A binding site built from helices poses a mixed chemical problem. Helical backbones largely satisfy their own hydrogen bonds, so a binder must mostly fit side chains, covering the nonpolar ones without stranding charges away from water. Here the target is a DUF4296 domain-containing protein from Sphingobacteriaceae, and the binder is a nanobody. All structures and binding effects described here are computed, not measured.

Target sequence: MKHIFILLLSIFMLTACRRHAAPEGILEEKQMVEVLTDLSVVDGYMATLLYSDTLRIQGKNYYATVYKNHNTSKAVFDKSMKYYSLQPVLLDSMYSKVSKRLEAKEKRLNKIYELEQRKKTLVK

Starting nanobody: QLQLVESGGGLVQAGGSMRLSCAASGTIISFVMGWHRQAPGKQRELVAKIFLSRTVYDDSVKGRFTISRDNTKNTVYLQMNSLKVEDTAVYYCAAESGFFSGKYYWGQGTQVTVSS

The predicted pose of the binder on its target:
Amino acid sequence: MKHIFILLLSIFMLTACRRHAAPEGILEEKQMVEVLTDLSVVDGYMATLLYSDTLRIQGKNYYATVYKNHNTSKAVFDKSMKYYSLQPVLLDSMYSKVSKRLEAKEKRLNKIYELEQRKKTLVK
Amino acid sequence: QLQLVESGGGLVQAGGSMRLSCAASGTIISFVMGWHRQAPGKQRELVAKIFLSRTVYDDSVKGRFTISRDNTKNTVYLQMNSLKVEDTAVYYCAAESGFFSGKYYWGQGTQVTVSS
Repeated sequence: MKHIFILLLSIFMLTACRRHAAPEGILEEKQMVEVLTDLSVVDGYMATLLYSDTLRIQGKNYYATVYKNHNTSKAVFDKSMKYYSLQPVLLDSMYSKVSKRLEAKEKRLNKIYELEQRKKTLVK
Repeated sequence: QLQLVESGGGLVQAGGSMRLSCAASGTIISFVMGWHRQAPGKQRELVAKIFLSRTVYDDSVKGRFTISRDNTKNTVYLQMNSLKVEDTAVYYCAAESGFFSGKYYWGQGTQVTVSS
């Protein structure tokens, strides 16, 4: 009796984990949230800078660096985004988590942007 | 799909103030949000952008216009002070994302008319 309950509890825990597991080739929800958060930071950084040939080239590298740092690729991300876009309740929950992560990053991001603005104004 | 609806436009005398609002159908904190304007016979131009606490303004509006956002209401604002006749335009709210193939989401626009 006790061994049957322990086995059933173990199966339930494994089943609960599998219910949240993404299909093969799709980013897990947590990783997807992390990638979306970092892509949004790159978007904001690029959108608020004066463009030059150097910054334009660096911009492409920043997106590639996000995918590399998360051990993924643009192709896997695009496939994952298509998958999660078909699940609007889940996707809304994921964007709520992205929002919380971006709020936590805001002070650090503001410091980075302030230093860059100082560089532009300190050209002497 | 993100939908944007502008409001708050209308007629105002030169030197006056007006506040535009842009209500979004979903979370906006992950987008670079902005205001653009198009005067009769002119190209659409950037007015202001906001991402988190970082803002950028066109030189023609610096010191007069303030962009802000409320992430809990998914709303972006444009406070316009010391309005001039040349500020007359249709004002568009925009959401920009580079990682979605440079996709822009646009509102329908709201007319601002500044009379002398």

Numbering runs sequentially along each chain and follows no antibody scheme. Every edit is made to the binder, and each variant is compared with the parent sequence, the best design up to that point.

## Variant 1: positions 54 and 98

The edit p.Arg54Ser shortens a CDR2 side chain that lies against target Thr48 and hydrogen-bonds to it, while p.Gly98Ala adds a methyl group where the CDR3 backbone bonds to target Asp43. The pair comes out behind in the prediction. No reliable binding pose emerges, and neither edit can be singled out.

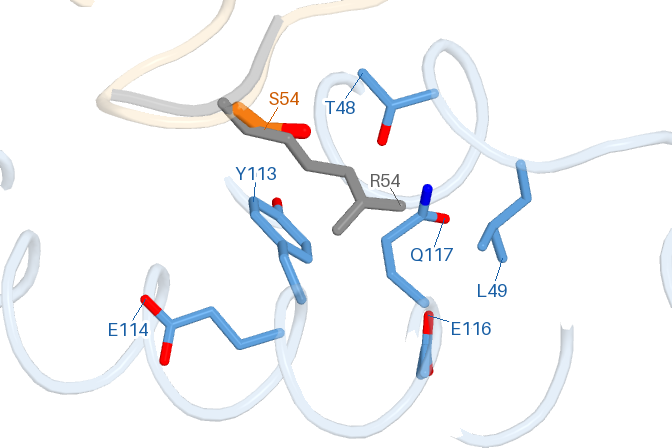
The edit p.Arg54Ser is laid onto the parent pose near target Thr48 and Leu49, with the old side chain gray, the new one orange and target residues blue. Here and below, any dashes link polar atoms that lie close in one sampled model; the text goes by what most predictions agree on, which may be fewer bonds.

## Variant 2: positions 27 and 101

In CDR1, p.Thr27Tyr enlarges a residue that only grazes target Tyr95 and Ser99. In CDR3, p.Ser101Pro replaces one with no lasting target contact. The prediction puts this variant ahead, and both edits are carried forward. Tyr27 rests against target Tyr95 and Ser96, while Pro101 still has no regular partner. The ring may cover more of the helix, or proline may stiffen the loop, or both.

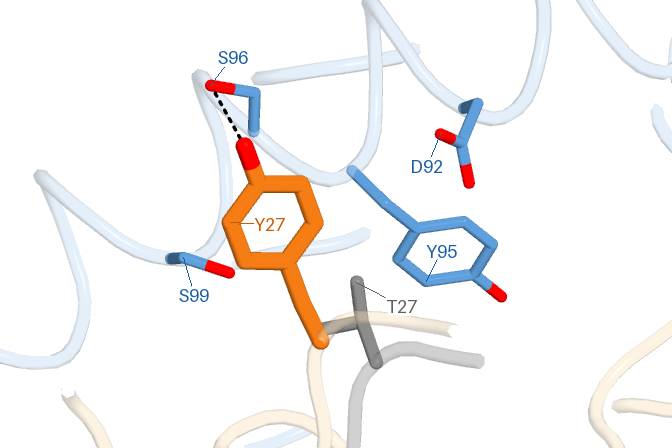
The edit p.Thr27Tyr is shown beside target Asp92, Tyr95, Ser96 and Ser99.

## Variant 3: position 98

With p.Gly98Arg, a long, positively charged residue replaces the glycine whose backbone bonds to target Asp43. It comes out far behind in the prediction, and the binder cannot be placed with confidence. A nearby acid does not guarantee a salt bridge: arginine may be too long to pair with it from here.

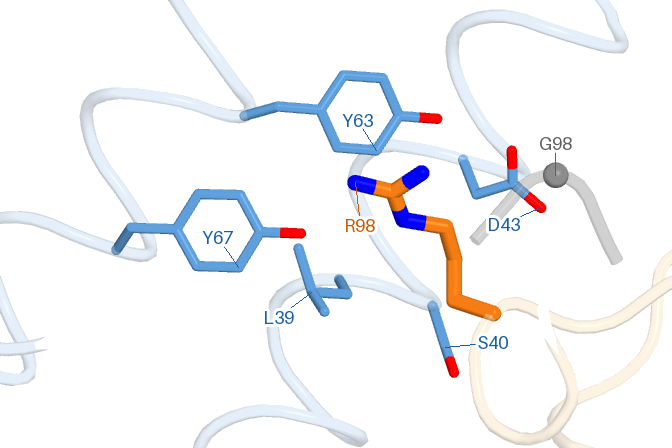
The edit p.Gly98Arg is laid onto the parent pose near target Ser40, Asp43 and Tyr63.

## Variant 4: positions 54 and 96

Here p.Arg54Asn removes the arginine lying against target Thr48, and p.Glu96Asp shortens a CDR3 acid that brushes target Asp43. The variant falls behind in the prediction. Asn54 meets target Leu49 instead, and Asp96 holds no persistent contact. Losing arginine's reach may matter, though the second edit clouds that reading.

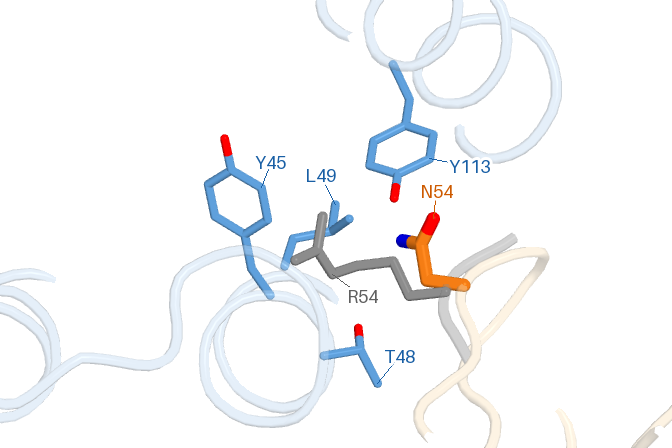
The edit p.Arg54Asn appears with target Tyr45, Thr48 and Leu49.

## Variant 5: position 53

The edit p.Ser53Gly strips the side chain from a CDR2 residue that hydrogen-bonds to target Asn110. The prediction places it far behind, with no dependable pose. In this parent sequence, the loop may rely on that bond, or on serine being less flexible than glycine.

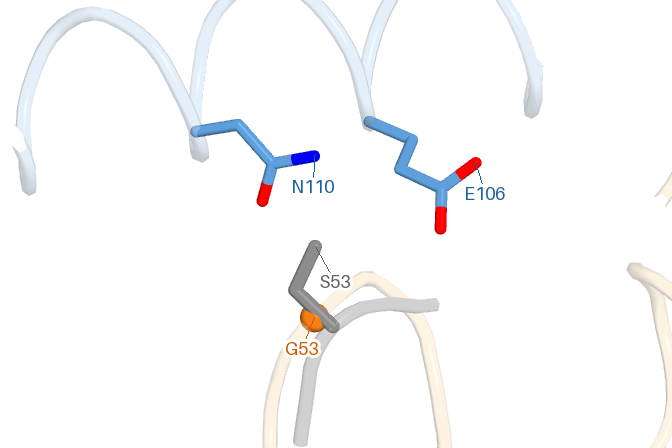
The edit p.Ser53Gly is shown near target Glu106 and Asn110.

## Variant 6: position 98

With p.Gly98Leu, a branched hydrocarbon is added where the CDR3 backbone bonds to target Asp43. This comes out ahead in the prediction and joins the parent sequence.

Leu98 packs against target Ser40 and Asp43 in place of the backbone bond, and the pose shifts. Binder Tyr27 leaves target Tyr95 and Ser96 to hydrogen-bond with Glu103, and framework Asn71 bonds to target Glu106. Binder Phe99 reaches target Tyr95, while binder Phe51 loses target Ser40. The gain belongs to this one edit, but probably reflects the whole rearrangement as well as leucine's own packing.

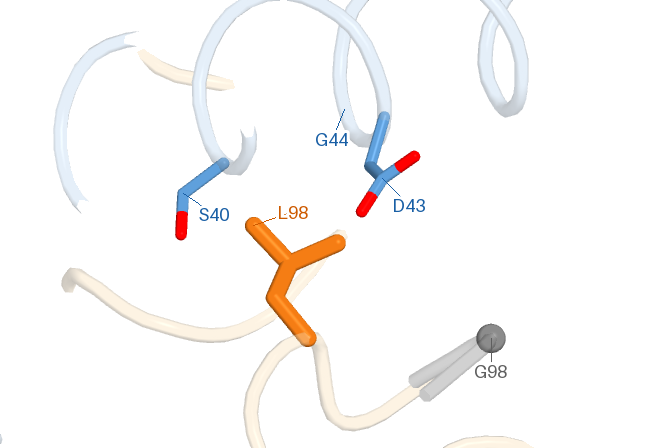
The edit p.Gly98Leu is shown near target Ser40, Asp43 and Gly44, with the old binder laid onto the new pose.

## Variant 7: positions 56 and 99

Two nonpolar residues turn polar: p.Val56Gln in CDR2, where valine touches target Thr48 and Leu50, and p.Phe99Lys in CDR3, where the ring sits on target Tyr95 and Val98. Together they come out behind in the prediction. Gln56 keeps only target Thr48, while Lys99 lies along target Leu91 and Tyr95 and forms a salt bridge with Asp92. That charge pair may not repay the lost nonpolar packing.

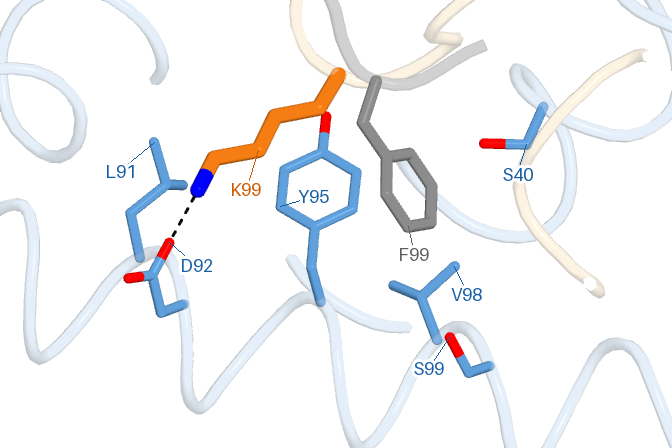
The edit p.Phe99Lys appears with target Leu91, Asp92, Tyr95 and Val98.

## Variant 8: positions 49 and 51

Within CDR2, p.Lys49Leu removes an amine that hydrogen-bonds to the backbone of target Ala47, and p.Phe51Thr removes a ring covering target Val41 and Gly44. The result trails far behind in the prediction, without a credible pose. Leucine's side chain cannot donate that bond, and threonine probably cannot fill the space over the target's glycine. Either loss could be responsible.

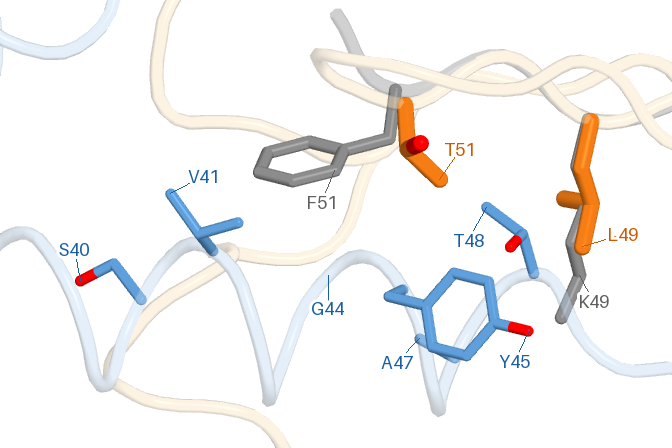
The edits p.Phe51Thr and p.Lys49Leu are laid onto the parent pose near target Val41, Gly44 and Ala47.

## Variant 9: positions 49 and 54

The edit p.Lys49Ser shortens the donor to the backbone of target Ala47, and p.Arg54Lys swaps the basic residue now resting on target Tyr45. In the prediction this lands far behind. No trustworthy pose is found. Serine may be too short to bridge the gap, although lysine may also be a poor substitute for arginine's flat guanidinium group.

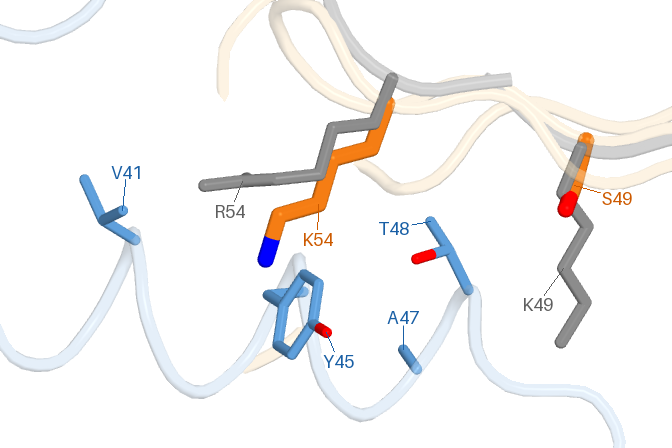
The edits p.Arg54Lys and p.Lys49Ser are laid onto the parent pose near target Tyr45, Ala47 and Thr48.

## Variant 10: positions 52 and 96

Here p.Leu52Tyr enlarges a CDR2 residue set against target Leu102 and Glu106, while p.Glu96Gly removes a side chain that skims target Ala47. The pair comes out far behind in the prediction, and its placement is uncertain. Tyrosine could crowd the helix, or glycine could loosen CDR3.

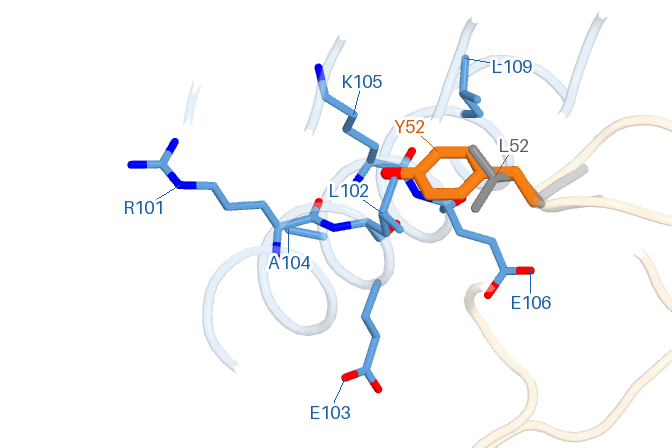
The edit p.Leu52Tyr is laid onto the parent pose near target Leu102, Lys105 and Glu106.

## Variant 11: positions 56 and 99

The edit p.Val56Tyr puts a ring where valine meets target Thr48 and Leu50, and p.Phe99Met puts a flexible chain where phenylalanine meets target Tyr95 and Val98. The prediction leaves this variant far behind. Yet all those contacts persist, Met99 adds a backbone hydrogen bond with target Tyr95, and binder Phe100 also reaches that tyrosine. The contacts do not explain the loss.

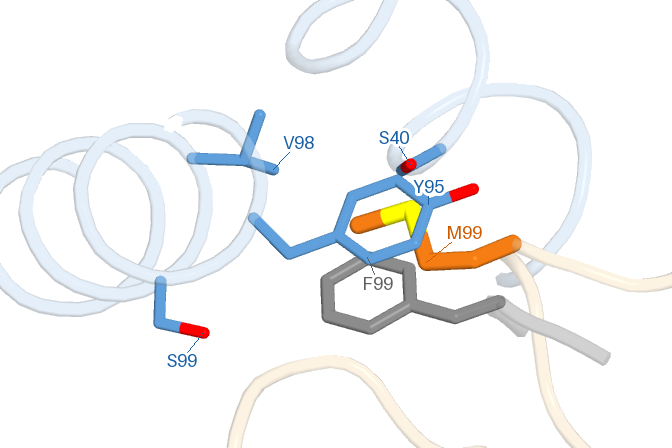
The edit p.Phe99Met is shown with target Ser40, Tyr95, Val98 and Ser99.

## Variant 12: positions 52 and 98

Two leucines change: p.Leu52Phe against target Leu102 and Glu106, and p.Leu98Ile against target Ser40 and Asp43. The variant ends up behind in the prediction. Phe52 additionally reaches target Val41, Lys105 and Leu109, and Ile98 trades target Asp43 for Gly44. Packing grows elsewhere too, but binder Tyr27 loses its bond to target Glu103. A broader footprint may therefore come with a poorer fit.

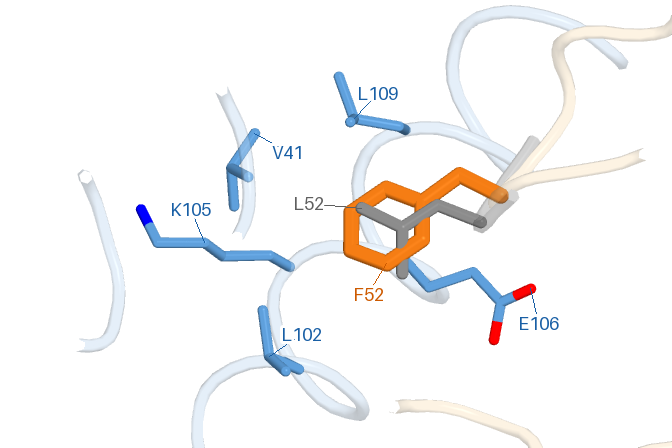
The edit p.Leu52Phe appears among target Val41, Leu102, Lys105, Glu106 and Leu109.

## Variant 13: positions 30 and 54

In CDR1, p.Ser30Gln lengthens a residue in faint contact with target Ser99 and Leu102. In CDR2, p.Arg54Met removes the charge beside target Tyr45. These edits come out behind in the prediction. Gln30 only grazes target Ser99, and Met54 still lies on target Tyr45. With so little changed, the contacts offer no clear cause.

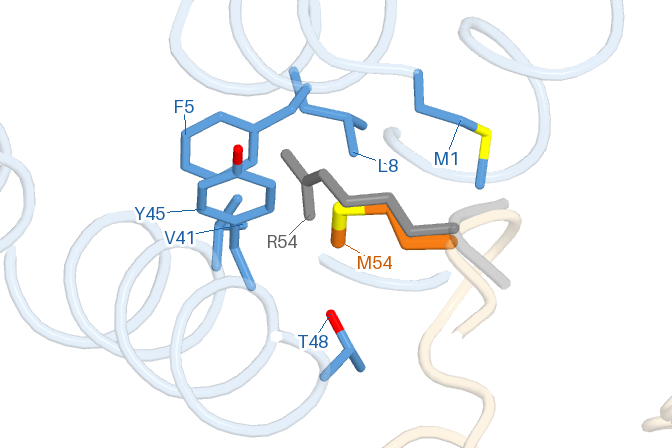
The edit p.Arg54Met is shown near target Val41, Tyr45 and Thr48.

## Variant 14: positions 49 and 98

The edit p.Lys49Val removes the donor to the backbone of target Ala47, and p.Leu98Phe enlarges the residue against target Ser40 and Asp43. The combination drops far behind in the prediction and yields no convincing pose. A missing hydrogen bond and an oversized ring are both plausible causes.

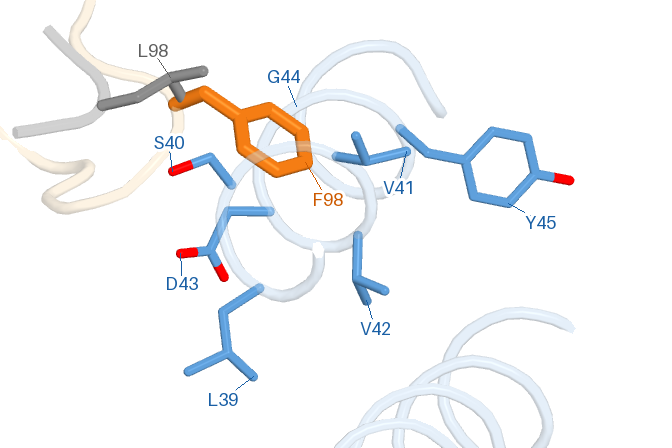
The edit p.Leu98Phe is laid onto the parent pose near target Ser40, Asp43 and Gly44.

## Variant 15: positions 53 and 98

Here p.Ser53Gly removes the hydroxyl bonded to target Asn110, and p.Leu98Val trims the side chain against target Ser40 and Asp43. The pair comes out ahead in the prediction, and both edits are kept.

Gly53 only brushes target Glu106 and Asn110, and binder Val98 retains target Ser40. Binder Leu52 now reaches target Val41, and binder Pro101 meets target Asp43. The smaller residues may let their neighbors settle closer. Since the same glycine edit fares badly alone in variant 5, its effect seems to depend on position 98 or on the shifted pose.

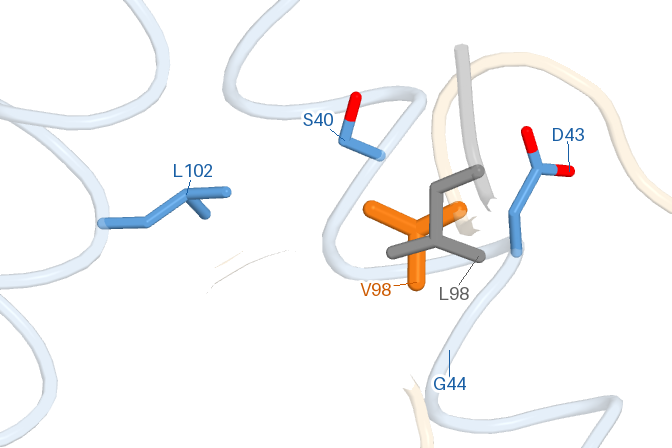
The edit p.Leu98Val appears with target Ser40, Asp43, Gly44 and Leu102.

## Variant 16: positions 32 and 51

The edit p.Val32Ile enlarges a CDR1 residue touching target Gly44, and p.Phe51His makes the ring over target Val41 and Gly44 smaller and more polar. The prediction ranks this far behind, with no secure pose. The close approach that the target's glycine allows may leave little tolerance for extra bulk or a buried polar ring.

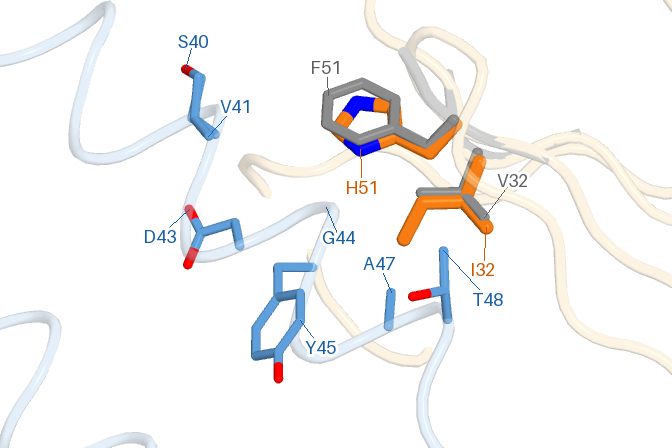
The edits p.Phe51His and p.Val32Ile are laid onto the parent pose near target Val41, Gly44 and Ala47.

## The resulting design

Variant 15 is the best overall and comes out far ahead of the start in the prediction, with a confidently modelled interface. Relative to the start, it carries p.Thr27Tyr, p.Ser53Gly, p.Gly98Val and p.Ser101Pro.

Final sequence: QLQLVESGGGLVQAGGSMRLSCAASGYIISFVMGWHRQAPGKQRELVAKIFLGRTVYDDSVKGRFTISRDNTKNTVYLQMNSLKVEDTAVYYCAAESVFFPGKYYWGQGTQVTVSS

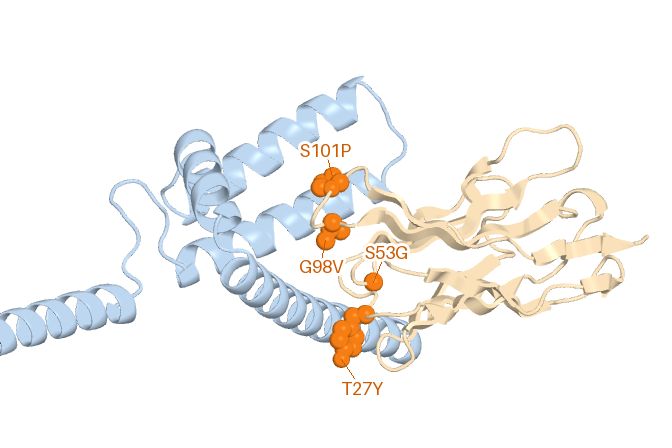
The whole final complex shows the target in pale blue and the binder in pale orange, with side chains that differ from the start as orange spheres.

The predictions favor a closely fitted nonpolar center. Binder Phe51 and Val32 cover target Gly44, binder Leu52 spans target Val41 and Leu102, and binder Ile29 lies along the target helix from Ser99 to Glu106. In CDR3, Phe99 and Phe100 bring aromatic rings to target Tyr95. Binder position 98 does best with a modest aliphatic side chain against target Ser40, either leucine or, alongside Gly53, valine. Binder Tyr27 and Pro101 are supported only as a pair.

Around that center, the favored design keeps binder Lys49 as a long donor to the backbone of target Ala47, binder Arg54 against target Tyr45, and the compact binder Val56 against target Thr48. Framework Arg69 and Asn71 give target Glu106 a salt bridge and a hydrogen bond, although no variant tests them.

The predictions disfavor arginine at binder position 98. They also disfavor variants with rings at 52 or 98, polar residues at 51, or replacements for Lys49, Arg54, Val56 or Phe99, though these warnings rest on paired edits. On this target, predicted binding appears to reward side chains of the fitting size and shape more than added contacts.